Scientist: The target is the pyruvate dehydrogenase E1 component subunit beta from Dikarya: MFLENELLYGESFPLSEEAASPDFVIPIGKAKIEREGTDVSVISHTRNLLFCLEAAKVVKEKYGVSVEVLNLRSIKPLDLDAIFATIKKTGHAITVEAGFPGFGVGSEICAQVMESEAFDYLDAPMERITGCEVPTPYAKSLEDFAFPDTPTVVRGIEKVLSLGEWA

The starting nanobody, numbered sequentially rather than by an antibody scheme, is: QVQLQESGGGVVGPGGSLRLACAFSGRIDSIYKLAWFRQTPGEERDFVAAIRLSDGITSYGDFVEGRFTITRDNAKNTVNLQMNFLKPEDTADYYCAARLKDGGRLSAGYWGQGTQVTVSS

Colleague: All structures and binding outcomes here are computed predictions, not assay measurements.

Scientist: Does Gly109Leu, in CDR3, leave the binder's affinity intact?

Colleague: No, predicted affinity drops. The binder's Gly109 makes a backbone-to-backbone hydrogen bond with target Ala167. With leucine there, the nanobody cannot be placed reliably, so crowding by the added side chain is only a guess. The starting design remains the incumbent.

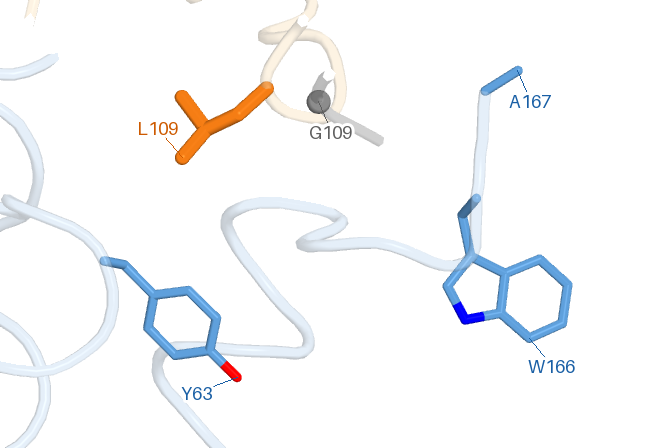
Gly109Leu near target Tyr63, Trp166 and Ala167, with the old residue in gray, the new in orange and the target's in blue. Here and below, any dashes link polar atoms that lie close in one sampled model; a bond that most other predictions lack is treated as absent in the text.

Scientist: Is Ser107Arg with Tyr110Lys, both in CDR3, likely to harm binding?

Colleague: No, it is predicted to be beneficial. Neither serine nor arginine at 107 holds a lasting contact. Lys110 just grazes target Trp166, where tyrosine had no stable partner, and binder Lys101 loses its salt bridge to target Asp123. These contacts don't explain the gain, and neither mutation can be credited alone. Both carry forward in the new incumbent.

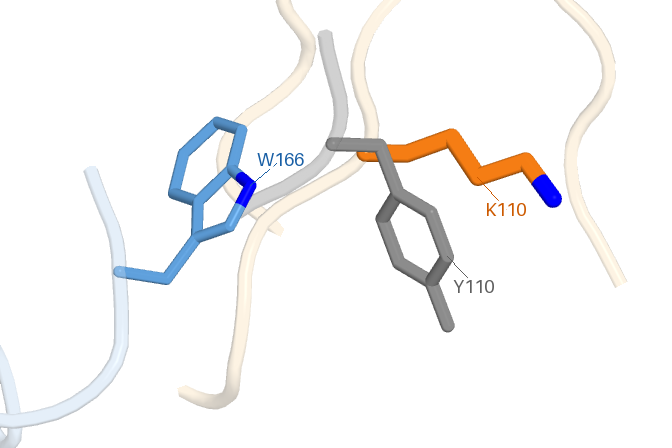
Tyr110Lys beside target Trp166.

Scientist: Should I expect Ala98Tyr with Lys110Val to leave binding intact, or change it?

Colleague: Expect a change for the worse. Both CDR3 positions only brush target Trp166, before and after. Binder Phe37 gains packing against that tryptophan, and binder Lys101 recovers its salt bridge to target Asp123, so the contacts offer no clear reason for the decline.

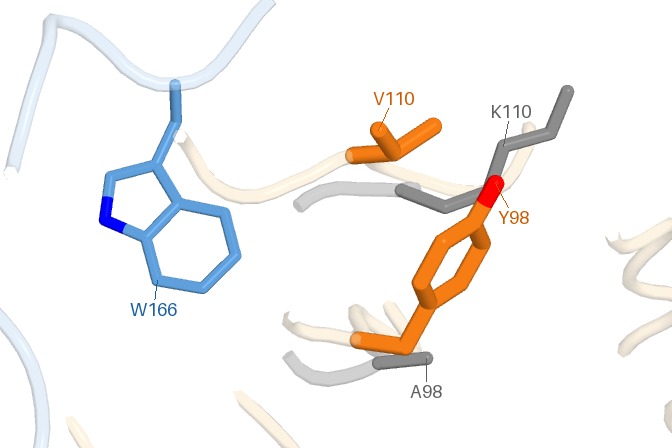
Lys110Val and Ala98Tyr with target Trp166.

Scientist: Good or bad for binding: Ala97Phe with Leu106Val, in CDR3?

Colleague: Very bad, by the prediction. Position 97 rests against target Trp166 either way. Leu106 lies against target His92 and Leu161, whereas the shorter valine reaches only His92. Binder Arg99 also loses its hydrogen bond to the target's Leu161 backbone. Lost reach at 106 or extra bulk at 97 could be responsible.

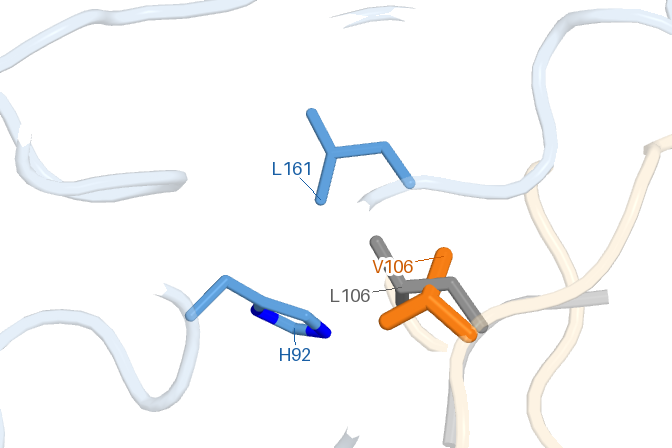
Leu106Val with target His92 and Leu161.

Scientist: If the binder carried Ile57Thr and Gly109Gln, would its binding get stronger?

Colleague: No, it is predicted to weaken greatly instead. In CDR2, Ile57 sits against target Thr38, which threonine scarcely reaches. Gln109 presses on target Trp166, which glycine only skimmed, but binder Ala97 loses its contact with that ring and binder Arg99 loses its hydrogen bond. The glutamine may displace its neighbours, though this mutant cannot separate the two mutations.

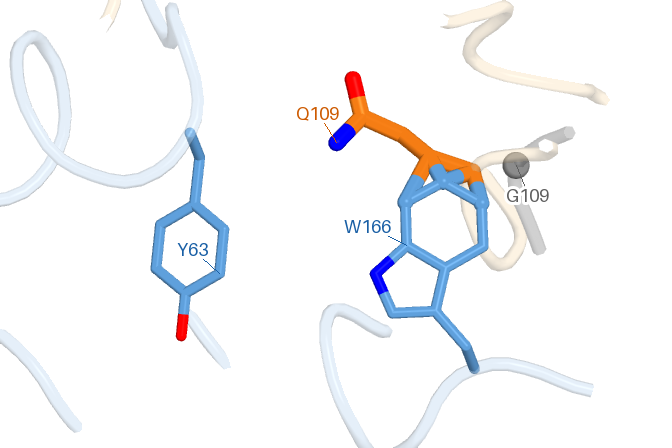
Gly109Gln with target Tyr63 and Trp166.

Scientist: Does Arg52Asp with Ala97Phe leave affinity intact?

Colleague: No, computed affinity drops sharply. In the incumbent, CDR2's Arg52 lies against target Thr38 and hydrogen-bonds to its backbone, while Ala97 meets target Trp166. The mutant has no trustworthy pose. Aspartate lacks arginine's reach and hydrogen-bond donors, and phenylalanine needs far more room than alanine, so either could be at fault.

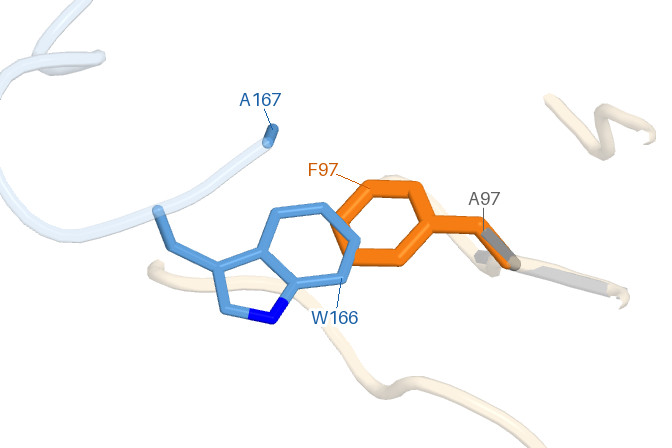
Ala97Phe with target Trp166 and Ala167, the mutant superimposed on the incumbent's pose.

Scientist: Is Tyr32Arg with Gly109Trp likely to be harmful?

Colleague: Yes, it is predicted to be very harmful. The nanobody docks differently. In CDR1, Tyr32 hydrogen-bonds to target Asp39, but Arg32 instead forms a salt bridge with target Asp123 and bonds to the backbone of target Asp120 and Leu122. Position 109 moves from the edge of target Trp166 to target Thr38 and Asp39. These new contacts apparently fail to make up for the original arrangement.

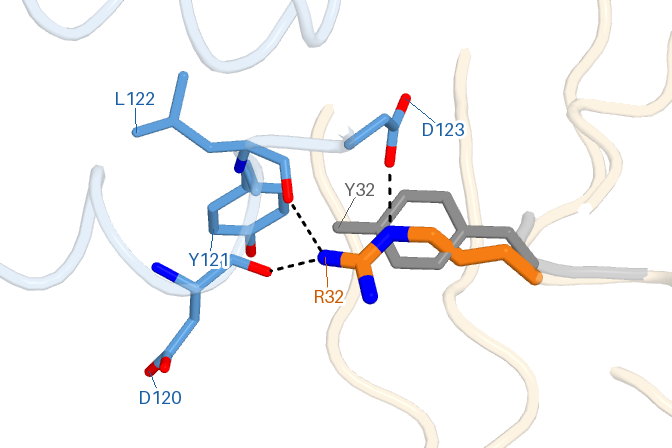
Tyr32Arg with target Asp120, Tyr121, Leu122 and Asp123, the old binder superimposed on the new pose.

Scientist: Should I expect Ile57Thr alone to leave binding intact, or change it?

Colleague: Change it, for the worse, in the prediction. Isoleucine's packing against target Thr38 fades to a faint touch, probably because threonine offers less nonpolar surface. The loss is smaller than with Gly109Gln alongside, suggesting that the glutamine does harm of its own.

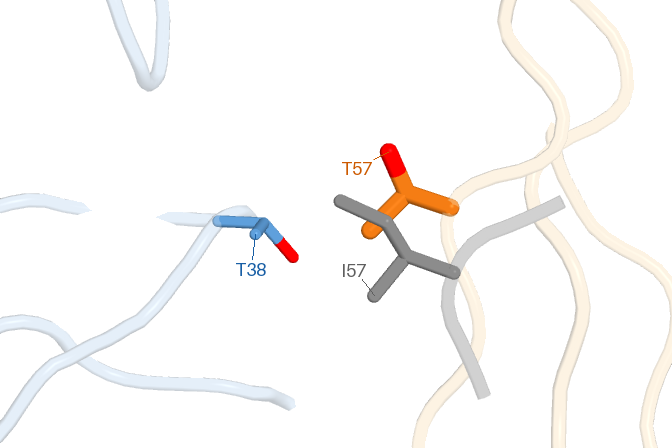
Ile57Thr beside target Thr38.

Scientist: Good or bad for binding: Ala98Asp with Leu106Asn?

Colleague: Bad, with a large predicted loss. Asp98 gains a backbone hydrogen bond to target Trp166, but Asn106 gives up leucine's hold on target His92 and Leu161. The hydrogen bonds from binder Phe47 to target Glu61 and from binder Arg99 to target Leu161 also disappear. A polar residue at 106 is a plausible cause, though not isolated here.

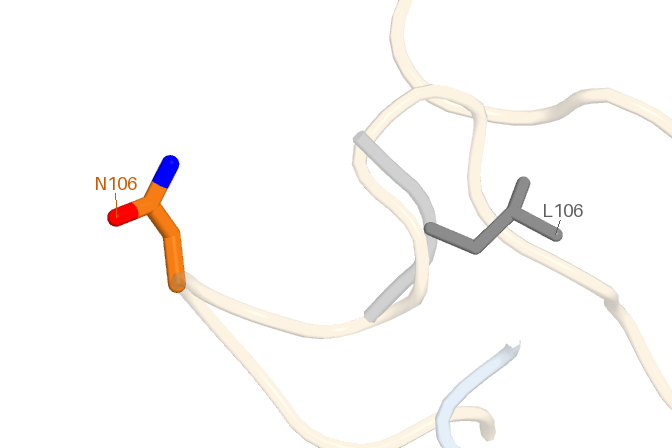
Leu106Asn, with the old binder superimposed on the new pose.

Scientist: If the binder carried Arg99Ala and Leu106Met, would it bind more strongly?

Colleague: No, modelled binding is much weaker. Ala99 trades arginine's hydrogen bond to target Leu161 for contact with target Trp166. Met106 brushes target Val65, His92 and Leu161 through Leu163 without settling against any. Flexible methionine may fit less snugly than leucine, but the alanine could contribute too.

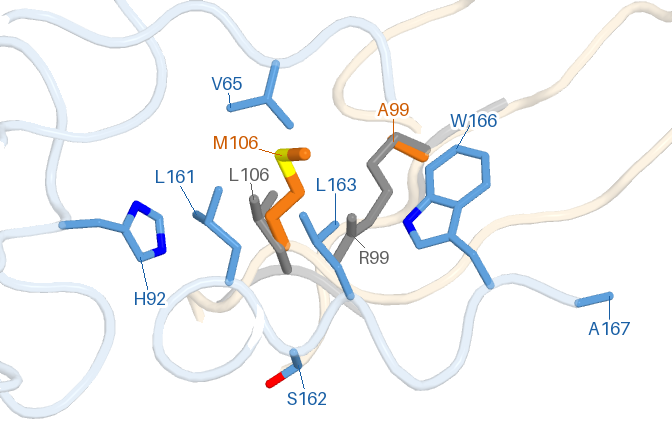
Leu106Met and Arg99Ala with target residues including His92, Leu161 and Trp166.

Scientist: Does Arg99Thr leave affinity intact?

Colleague: Yes, predicted affinity is about the same. The hydrogen bond to the target's Leu161 backbone goes, and threonine only skims target Trp166, while binder Arg105 gains a hydrogen bond to target Ser162. Arg99's bond therefore seems dispensable, or at least replaceable. The incumbent stays.

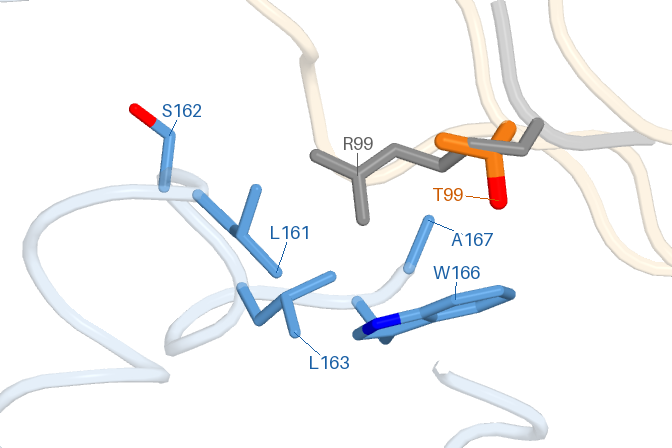
Arg99Thr with target Leu161, Ser162, Leu163, Trp166 and Ala167.

Scientist: Is Leu106Asn by itself likely to harm binding?

Colleague: Yes, the predicted harm is severe. Leucine's packing against target His92 and Leu161 gives way to a marginal contact with target Ser162. This mutation suffices for a large loss without Ala98Asp, probably because a short, polar amide covers that patch poorly.

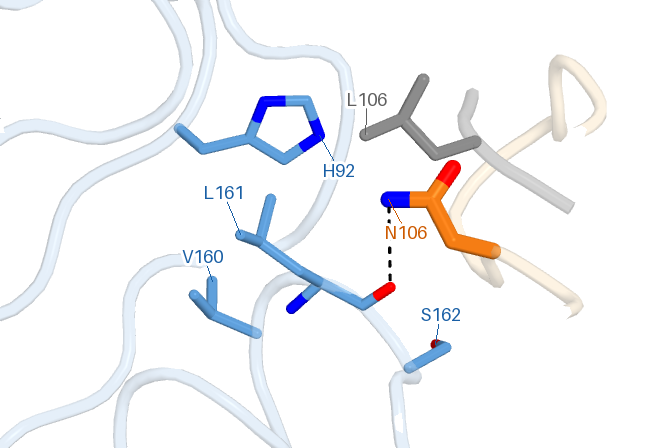
Leu106Asn with target His92, Val160, Leu161 and Ser162.

Scientist: Should I expect Arg99Gln with Lys110Tyr to leave binding intact, or change it?

Colleague: Expect it to worsen. Gln99 leans on target Trp166 in place of bonding to target Leu161, and restoring Tyr110 removes lysine's light touch on the tryptophan. Binder Lys101 regains its salt bridge to target Asp123, yet that doesn't rescue the mutant. The contacts don't reveal which mutation is costly.

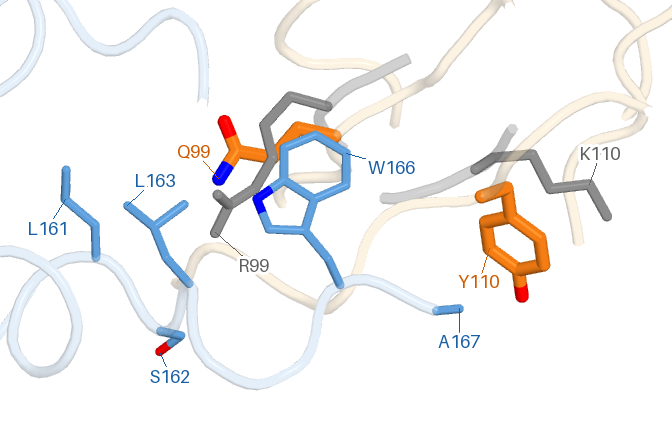
Arg99Gln and Lys110Tyr with target residues including Leu161 and Trp166.

Scientist: Good or bad for binding: Ile57Tyr with Lys110Arg?

Colleague: Bad, by a wide computed margin. Tyrosine meets target Thr38 as isoleucine does, Arg110 loses the faint contact with target Trp166, and binder Ala108 gains a backbone hydrogen bond to target Glu165. Such modest changes leave the size of the loss unexplained.

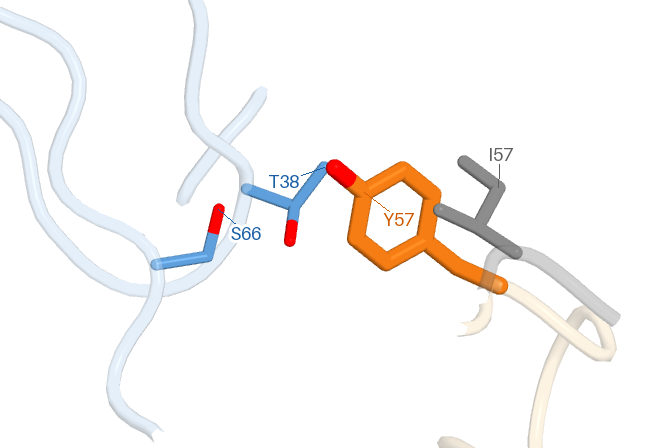
Ile57Tyr with target Thr38 and Ser66.

Scientist: If the binder carried Gly104Ala and Gly109Asp, would binding get stronger?

Colleague: No, it is expected to weaken substantially. Both CDR3 positions make closer contact, Ala104 with target Asp123 and Asp109 with target Trp166, while binder Arg99 loses its hydrogen bond. The loop may need glycine's backbone freedom, and pressing a carboxylate against an aromatic ring may also be costly.

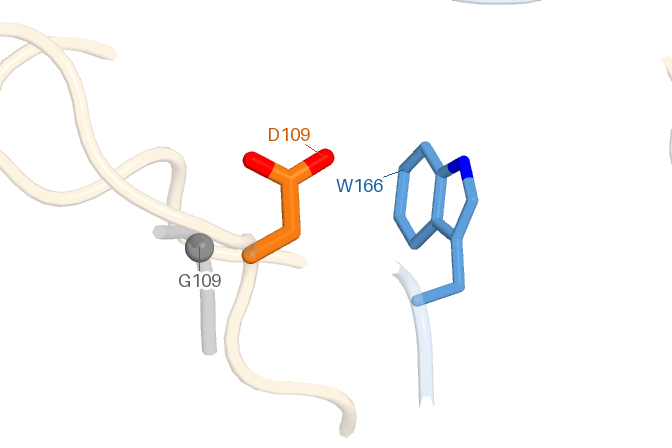
Gly109Asp beside target Trp166.

Scientist: Does Arg99Ile leave affinity intact?

Colleague: No, predicted affinity actually increases, and greatly. Isoleucine gives up the hydrogen bond to target Leu161 and nestles against target Tyr63 and Trp166. Binder Phe37 gains packing against target Lys62 and Trp166, although binder Leu106 leaves target His92 and binder Phe47 loses its backbone-to-backbone bond with target Glu61. A branched hydrocarbon probably suits these aromatic rings better than charged arginine or smaller, polar threonine. This mutant becomes the incumbent.

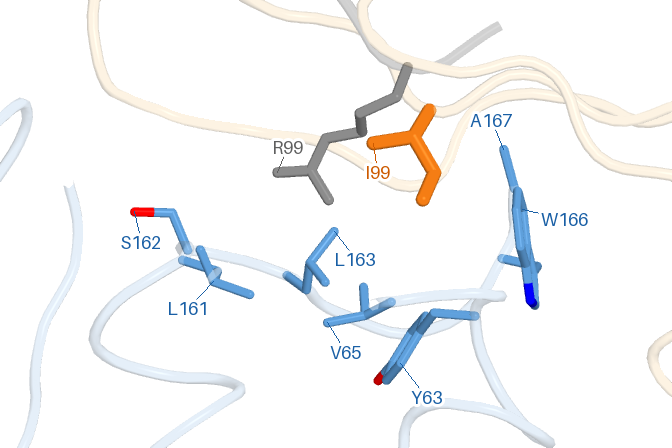
Arg99Ile with target residues including Tyr63, Val65, Leu161 and Trp166.

Scientist: Is Leu106Gln likely to be harmful?

Colleague: Yes, very harmful, the prediction says. Leu106 now lies against target Leu161 and Leu163 and shares a backbone hydrogen bond with the former. Glutamine keeps only the Leu161 packing. Farther away, binder Phe47 loses its remaining hydrogen bond to target Glu61, and binder Ile57 leaves target Thr38. Again, an amide seems a poor match for this nonpolar patch.

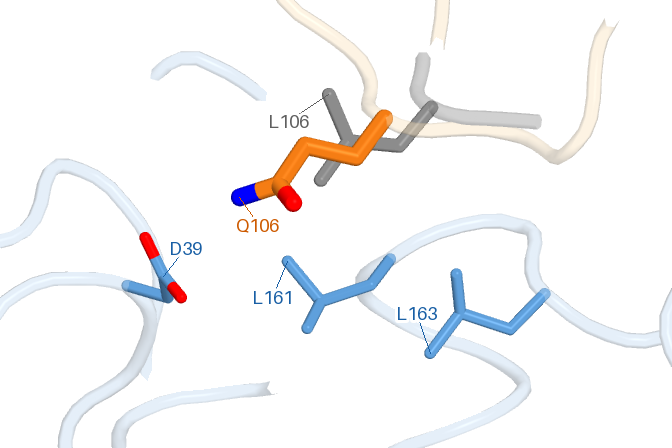
Leu106Gln with target Asp39, Leu161 and Leu163.

Scientist: Should I expect Ile99Met to leave binding intact, or change it?

Colleague: Expect a change, much for the worse. Methionine keeps contact with target Tyr63 but swaps target Trp166 for Val65. Binder Leu106 loses target Leu163, and binder Ala108 loses its backbone hydrogen bond with target Ala167. Hydrophobicity alone seems insufficient, and isoleucine's shape may help seat the whole loop.

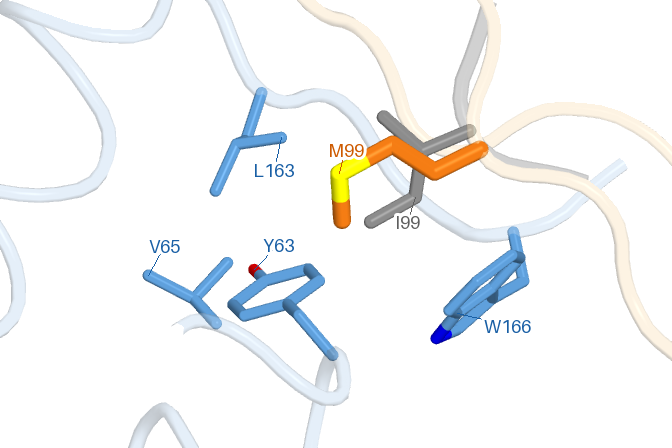
Ile99Met with target Tyr63, Val65, Leu163 and Trp166.

Scientist: Which design comes out best overall?

Colleague: The one carrying Arg99Ile, Ser107Arg and Tyr110Lys. It has a confidently modelled interface and is predicted to bind far better than the start: QVQLQESGGGVVGPGGSLRLACAFSGRIDSIYKLAWFRQTPGEERDFVAAIRLSDGITSYGDFVEGRFTITRDNAKNTVNLQMNFLKPEDTADYYCAAILKDGGRLRAGKWGQGTQVTVSS

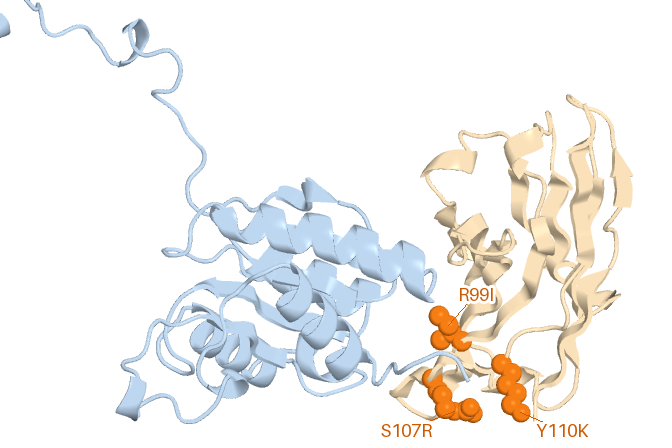
The final complex, with the target in pale blue, the binder in pale orange and side chains that differ from the start as orange spheres.

Scientist: What does this target want from a binder?

Colleague: The predictions favor closely fitted nonpolar packing around target Tyr63 and Trp166. Binder Ile99, Phe37 and Ala108 meet both rings, and Ala97 and Trp111 join them at the tryptophan. They also favor leucine at 106, against target Leu161 and Leu163, and isoleucine at 57, against target Thr38.

Polar contacts complete the modelled interface, though none of these is tested by a lone mutation. Binder Tyr32, Lys33 and Arg52 engage target Asp39, binder Asp62 pairs with target Lys60, and binder Arg105 bonds to target Ser162. The binder's Arg107 and Lys110 are favored as a pair, for unclear reasons.

The predictions argue for keeping glycine at 109, whose backbone bonds to target Ala167, since every mutant replacing it fares worse. They argue against amides at 106, threonine at 57, methionine in place of Ile99 and, less certainly, phenylalanine at 97.